# Mutations in a minibinder against 1,4-dihydroxy-2-naphthoyl-CoA hydrolase

Target, 1,4-dihydroxy-2-naphthoyl-CoA hydrolase from Cyanobacteriota: MGFRYERTVRLADTDAAGVVYFARVLSMCHEAYEASLEAAGVPLASWIREGTIALPIVHAHADFYRPLSCGDQLAIALAPQPLGDSEFAVAYELTGQEPTGPKLAEATTRHACIQPQQRQRIPLPVALWQWLQAA

Starting binder: DELEEAFDFANEIYREFFKENMDDDDMMVRITEYFDDDGDFVIIVEQRRKNDDGEFEPYKRVKIKVKLKN

Computed backbone of the complex, before any changes:
């Protein structure tokens, strides 16, 4: 997937030492993921409002090679891939604005597709499969 | 609450591990989050260093487990 999300690190993302909270980096990745779904026409907001489909994160890991600081301008590239009938993963790569610059961090999230009232696994809907296939 | 305290503690460890590594490209910090078999939430904060083959391997590790109600 060639989706790229740009995000400036804000003061609110940082601790007292000016270093980004690691949890905020995962939130930035989730922003990119939501933007990618929106760009592909996946109706995530409708699914949540209707209570028909939820895509919770069930596992995450992130590797941090350099600290991020307030004012850094990040590029987040994501690559989704299926893991089975009811699961997918998204891999993220975070760099500065320079395309040849070093990798600052990378992350992977694993998502399950569920029916939220019964919390049962359900198959990925067609719109999600189309999003996954465009990678 | 107990989950918020766990994230604050994990961030302190993350900052300490990264502070040790700011000038060394041979180190990195890995954060892992998941629910274990009992449904409890786990955060692992791991400082890793490159070995002779150029692969990162564990050097320091802290595991934080939060028992969730219901």
């Amino acid at each position: 997937m060639g989706f790229r999300y740009e995000r400036t690190v804000r003061l609110a993302d940082t601790d007292a030492a000016g270093v980004v909270y690691f949890a905020r980096v995962l939130s930035m990745c989730h922003e990119a993921y939501e933007a990618s779904l929106e760009a592909a026409g996946v109706p995530l907001a409708s699914w949540i409002r209707e209570g028909t489909i939820a895509l919770p994160i069930v596992h995450a890991h992130a590797d941090f090679y350099r600290p991020l600081s307030c004012g850094d301008q990040l590029a987040i590239a994501l690559a989704p891939q299926p893991l089975g009938d009811s699961e997918f993963a998204v891999a993220y790569e975070l760099t500065g604005q320079e395309p040849t610059g070093p990798k600052l961090a990378e992350a992977t999230t694993r998502h399950a597709c569920i029916q939220p009232q019964q919390r049962q696994r359900i198959p990925l809907p067609v719109a999600l499969w189309q999003w996954l296939q465009a990678a | 609450d107990e989950l918020e305290e766990a994230f604050d503690f994990a961030n302190e460890i993350y900052r300490e591990f990264f502070k040790e590594n700011m000038d060394d490209d041979d180190m990195m910090v890995r954060i892992t989050e998941y629910f274990d078999d009992d449904g409890d939430f786990v955060i692992i904060v791991e400082q890793r260093r490159k070995n002779d083959d150029g692969e990162f391997e564990p050097y320091k590790r802290v595991k934080i487990k939060v028992k969730l109600k219901n």

Binding was never measured; all structures and outcomes here are computed predictions.

1. The Y34W variant was predicted to bind the target about as well as the parent sequence, initially the starting binder, and was not kept. On the binder's first strand, either ring lay against target H59, so the larger indole apparently added little.

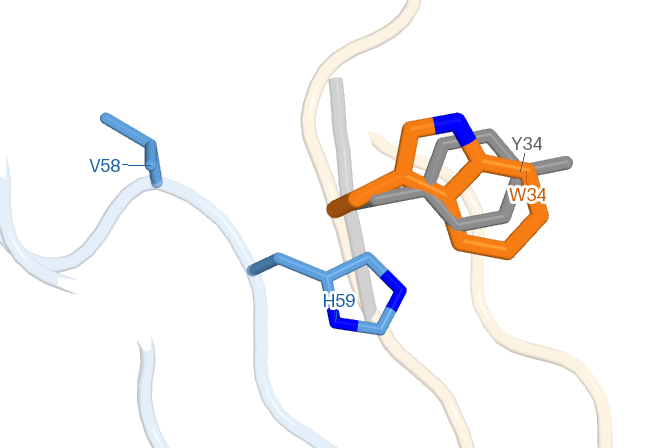
Y34W near target V58 and H59, with the old side chain gray, the new one orange and target residues blue. These views use one predicted model apiece and draw its polar contacts as dashes; the text goes by what most predictions agree on, which may be fewer bonds.

2. Engineered into the parent sequence, N11M+R15S+I31L+T32F greatly loosened predicted binding. On the binder's first helix, N11 had hydrogen-bonded to the backbone of target F22, and R15 had formed a salt bridge with target D15. Losing these polar side chains may have mattered, but the variant could not be placed reliably, leaving its contacts unknown.

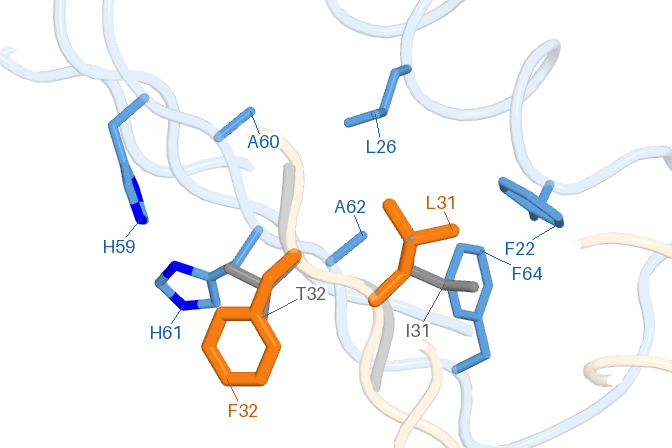
I31L and T32F near target F22, H61 and F64.

3. Judged against the parent sequence, N11H+F18M conferred improved predicted binding and was carried forward. Binder H11 still touched target Y21 and F22, but its hydrogen bond now went to target D15, a natural partner for an imidazole donor. Farther along the helix, M18 retained target F64, R66 and P67 while releasing Y65. Neither mutation was tested alone.

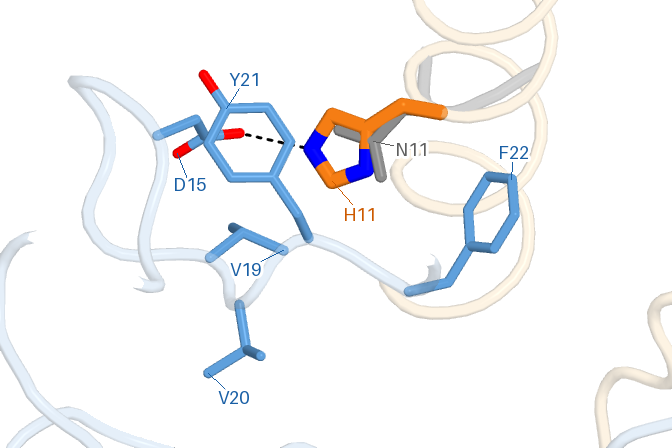
N11H near target D15, Y21 and F22.

4. The interaction between the target and the H11K variant was predicted to suffer severely. Lysine made a salt bridge with target D15, yet binder residues 7, 10, 11 and 14 all lost touch with target F22. The new charge pair apparently could not compensate for the helix's lost hydrophobic packing.

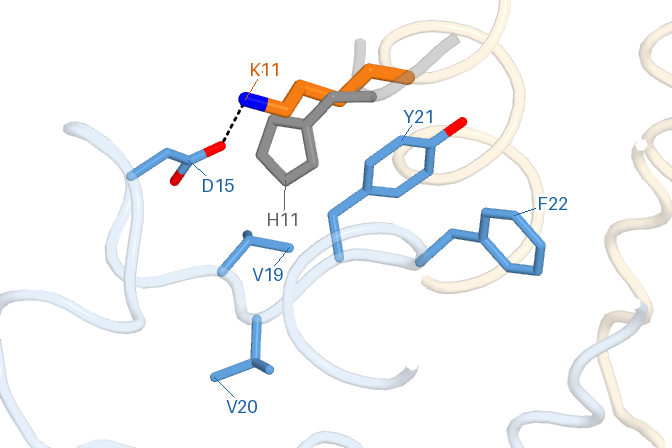
H11K near target D15, Y21 and F22.

5. For F7M+R15K+M28Q+I31L, the predicted binding verdict was unfavorable. Binder M7 still met target F22, K15 preserved the salt bridge to target D15, and Q28 added a hydrogen bond to target Y65, while L31 lost target F64. With so much conserved, the contacts offered no clear explanation.

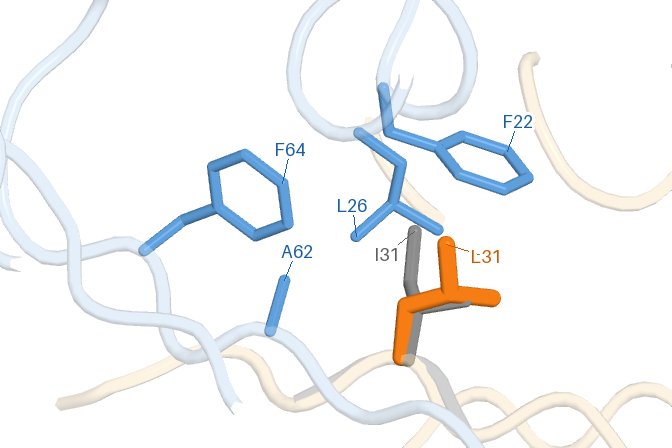
I31L near target F22 and F64.

6. When Y14F was introduced into the parent sequence, predicted binding improved, and the mutation was retained. Both rings reached from the binder's helix to target F22 and F64, and the only contact change was that binder H11 left target F22. This nonpolar site probably suited a ring with no hydroxyl to strip of water.

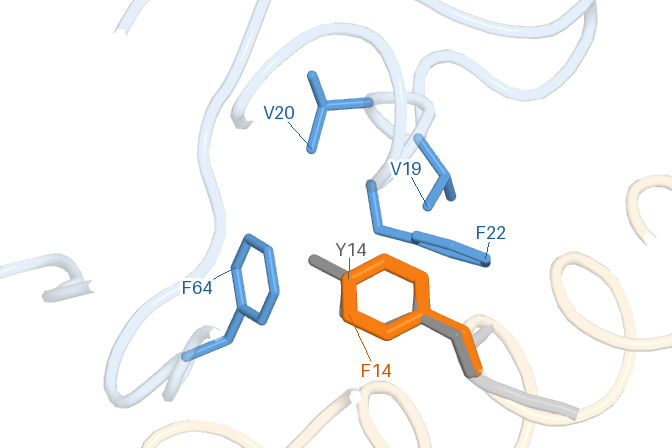
Y14F near target F22 and F64.

7. The F7W+R15L+D25N+E33D variant was predicted to bind far less avidly than the parent sequence. Binder L15 gave up the salt bridge to target D15, and loop residue N25 reduced the one with target R66 to a hydrogen bond. Binder A10 and F14 also lost target F22, which D33 now touched, so both charge pairing and packing may have contributed.

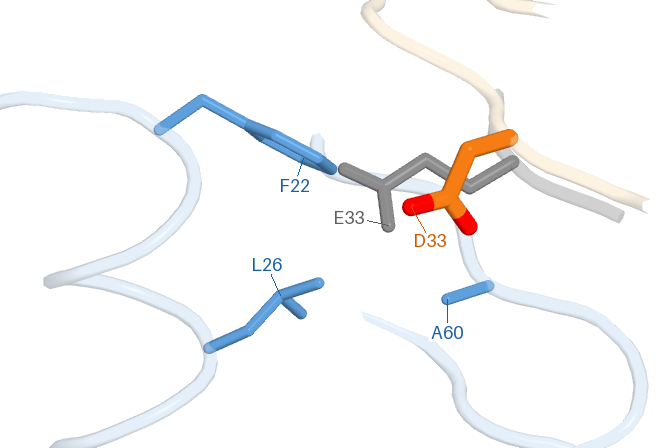
E33D near target F22, L26 and A60.

8. Built into the parent sequence, A10S+D25N+I31E+I43D sharply weakened modelled binding. Binder E31 kept its backbone hydrogen bond to target A62 but set a carboxylate against target F22, probably a costly place for a charge. Binder F7, S10 and F14 all lost that ring, and D43, on the second strand, made no lasting target contact.

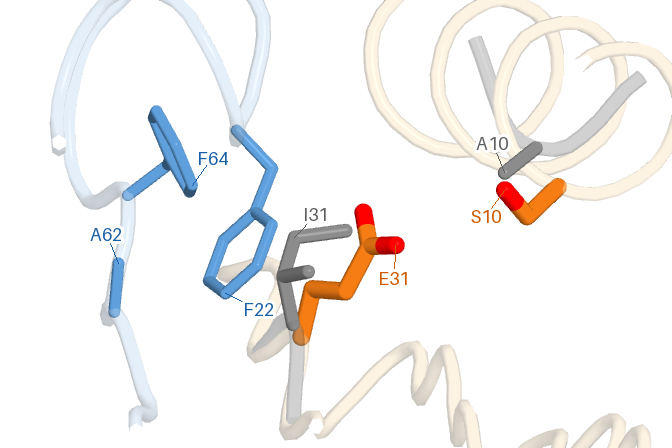
I31E and A10S near target F22, A62 and F64.

9. Relative to the parent sequence, F7V+A10Y+F14V+Y34F conferred greatly diminished predicted binding. Binder V7 and Y10 lost target F22 and only grazed A23, while V14 no longer reached target F64 and F34 stayed on target H59. Shrinking two rings and enlarging the alanine between them probably spoiled the helix's fit.

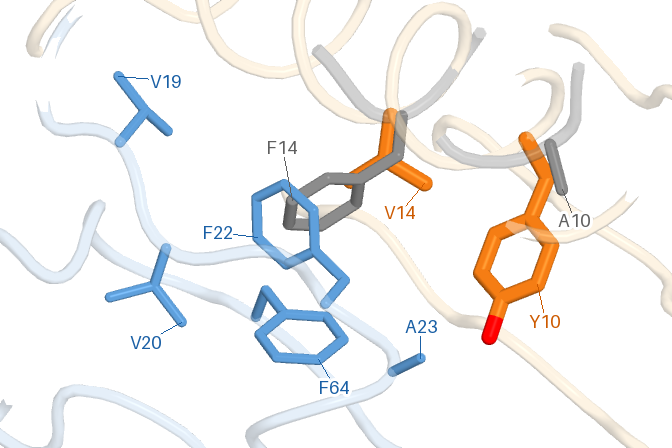
F14V and A10Y near target F22, A23 and F64.

10. The target's interaction with the R15M+V29W variant was expected to suffer badly. Binder M15 still touched target V19 but could not pair with target D15. Binder W29 kept its backbone hydrogen bond to target F64 and added side-chain packing there, perhaps crowding the helix, since binder M18 lost target F64 and F14 lost target F22.

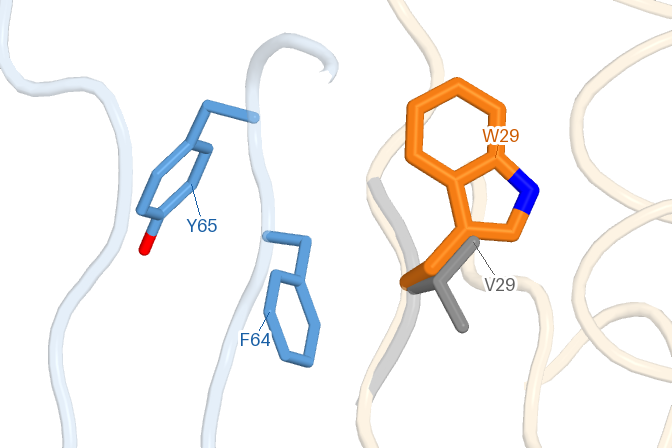
V29W near target F64 and Y65.

11. With F14Y+R15Y+R30W+E33D, the computed binding verdict was strongly unfavorable. Aromatic rings replaced both binder arginines, removing the salt bridges to target D15 and D63, and binder D33 lost the backbone hydrogen bond to target A60. These losses probably compounded the return of the hydroxyl at position 14.

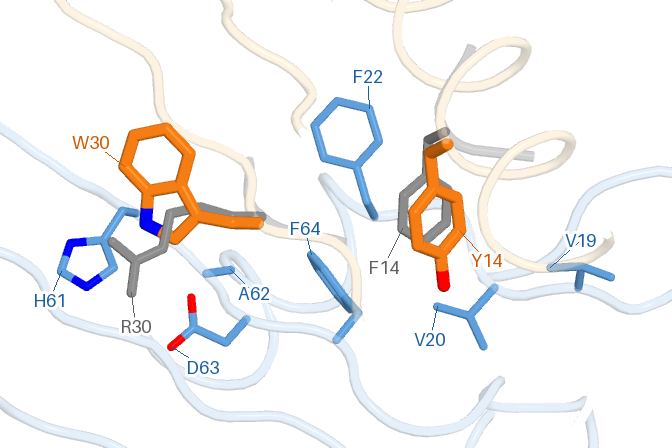
F14Y and R30W near target F22, D63 and F64.

12. When F14H+M28L+R30Y+E33V entered the parent sequence, predicted binding declined steeply. The smaller, more polar binder H14 held target F64 but lost F22, and binder Y30 forfeited the salt bridge to target D63. Either loss could have mattered; binder L28 and V33 preserved their predecessors' contacts.

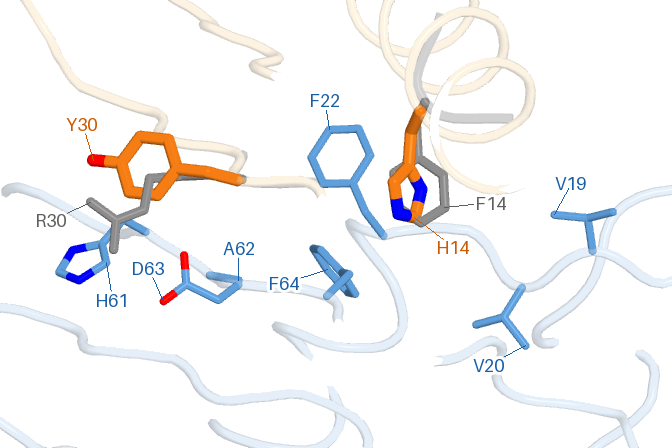
F14H and R30Y near target F22, D63 and F64.

13. The H11N+D23G+D25P+E33L variant was likely to bind about as well as the parent sequence and was not adopted. Binder N11 traded the hydrogen bond to target D15 for its original one to the target F22 backbone, and L33 stayed paired with target A60. Binder G23 and P25 made no persistent target contact, suggesting that the salt bridge to target R66 was dispensable in this combination.

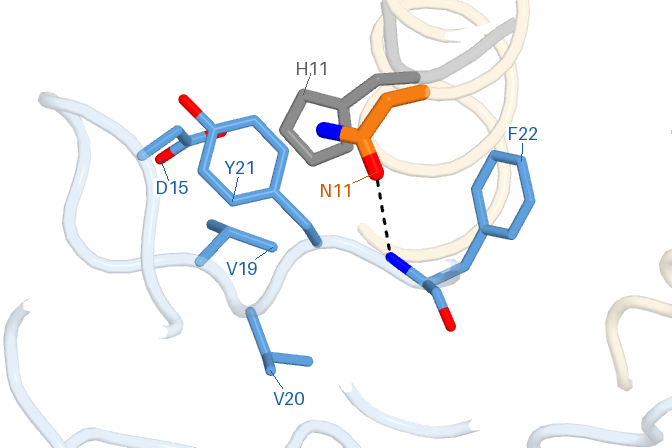
H11N near target D15, Y21 and F22.

14. Placed in the parent sequence, F14M+T32L markedly loosened predicted binding. Binder M14 still reached target F22 and F64, though a flexible chain may have fitted less well than a flat ring. Binder L32 only brushed target H59 and H61, where threonine, a good strand former, had packed, and binder R30 also lost target H61.

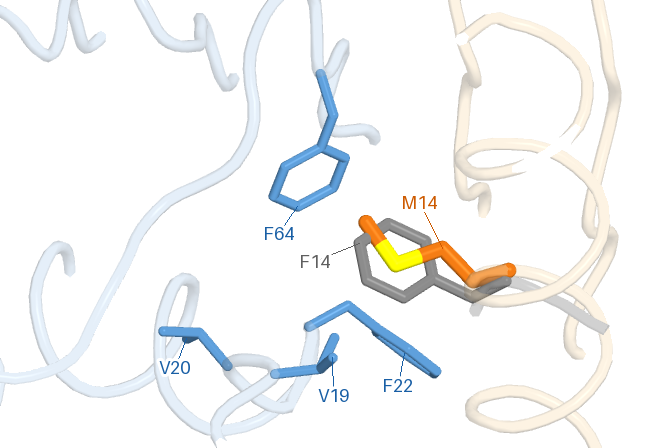
F14M near target F22 and F64.

15. Compared with the parent sequence, A10Y+H11F+D23L+M28I conferred much weaker predicted binding. Binder F11 lay against target D15 but could not hydrogen-bond to it. Binder Y10 touched target F22 while F7 and F14 lost it, suggesting that the bulkier residue held the helix away. The binder's salt bridge to target R66 also disappeared.

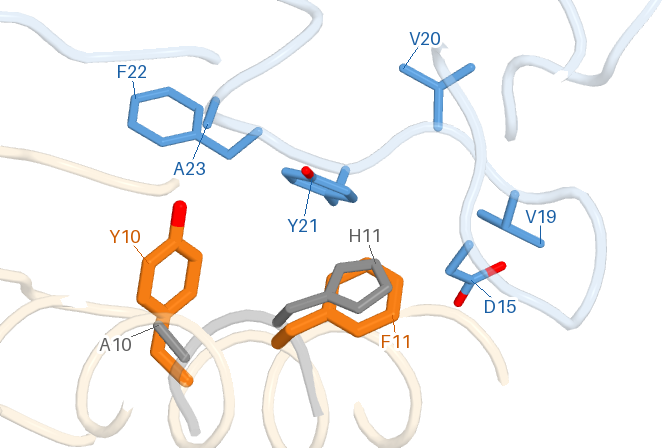
H11F and A10Y near target D15, Y21 and F22.

16. The interaction of the target with the F14L+E33F variant was predicted to suffer. Binder F33 gained packing against target F22, L26 and A60, but L14 lost target F22 and retained only F64. A new ring on the strand apparently did not replace the one removed from the helix.

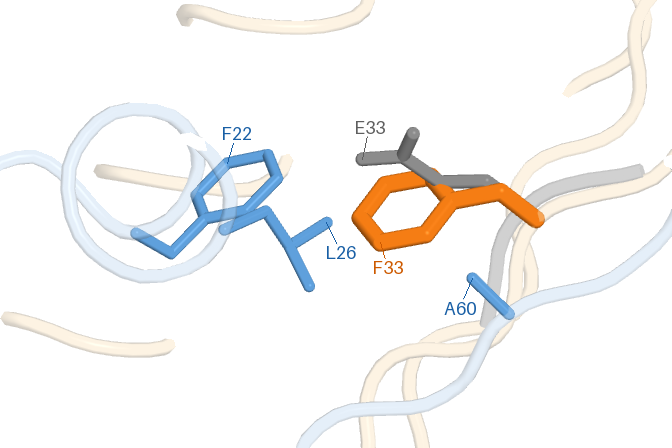
E33F near target F22, L26 and A60.

17. For D1N+N21I+I31V+E33L, the predicted binding verdict was favorable, and all four mutations were kept. Binder V31 lost target F64 but held F22, and V31 and L33 kept their backbone hydrogen bonds. Binder I21 grazed target F64, F14 gained target V19, and N1 remained out of contact. Removing two acidic side chains and adding nonpolar surface may have helped, but no mutation was isolated.

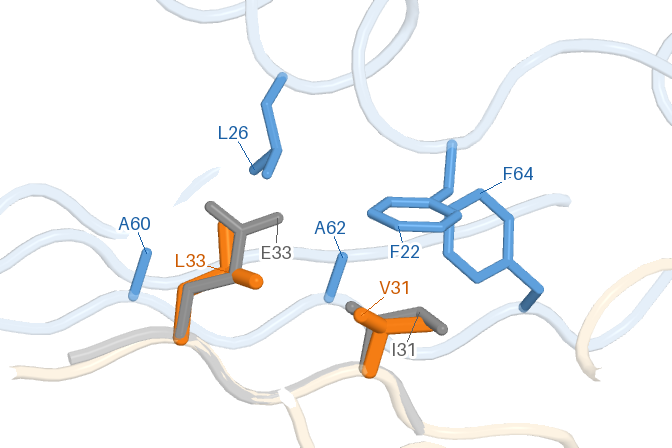
I31V and E33L near target F22, A60 and A62.

The best design combined N11H, F18M, Y14F, D1N, N21I, I31V and E33L. It was predicted to bind far better than the starting binder, with a confidently modelled interface.

Final binder: NELEEAFDFAHEIFREFMKEIMDDDDMMVRVTLYFDDDGDFVIIVEQRRKNDDGEFEPYKRVKIKVKLKN

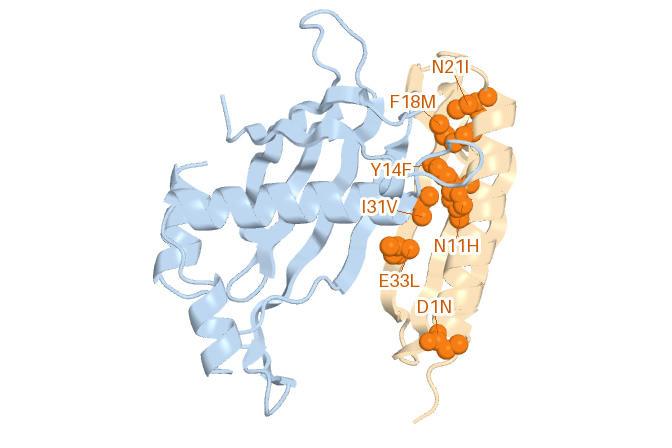
The final complex, with the target pale blue, the binder pale orange and side chains that differ from the start as orange spheres.

The predictions favored a helix and a strand that together enclosed target F22 and F64. On the binder's helix, that meant F7, a small A10 and phenylalanine at 14, whose advantage over tyrosine was the only gain traced to one mutation, with M18 against target F64. Position 11 suited a compact hydrogen-bond donor, histidine or asparagine, and R15 supplied a salt bridge to target D15.

On the binder's strand, the predictions favored backbone pairing of residues 29, 31 and 33 with target F64, A62 and A60, using valine at 29, valine or isoleucine at 31, and leucine or glutamate at 33. R30 paired with target D63 and T32 met target H61, while position 34 accepted tyrosine or tryptophan.

Lysine at binder position 11 was clearly disfavored. Bulk at 10 or 29, charge at 31, nonaromatic or polar residues at 14, and loss of either interface arginine also accompanied weaker predicted binding, though always alongside other mutations. Added contacts generally failed to help when the helix lost its packing on target F22.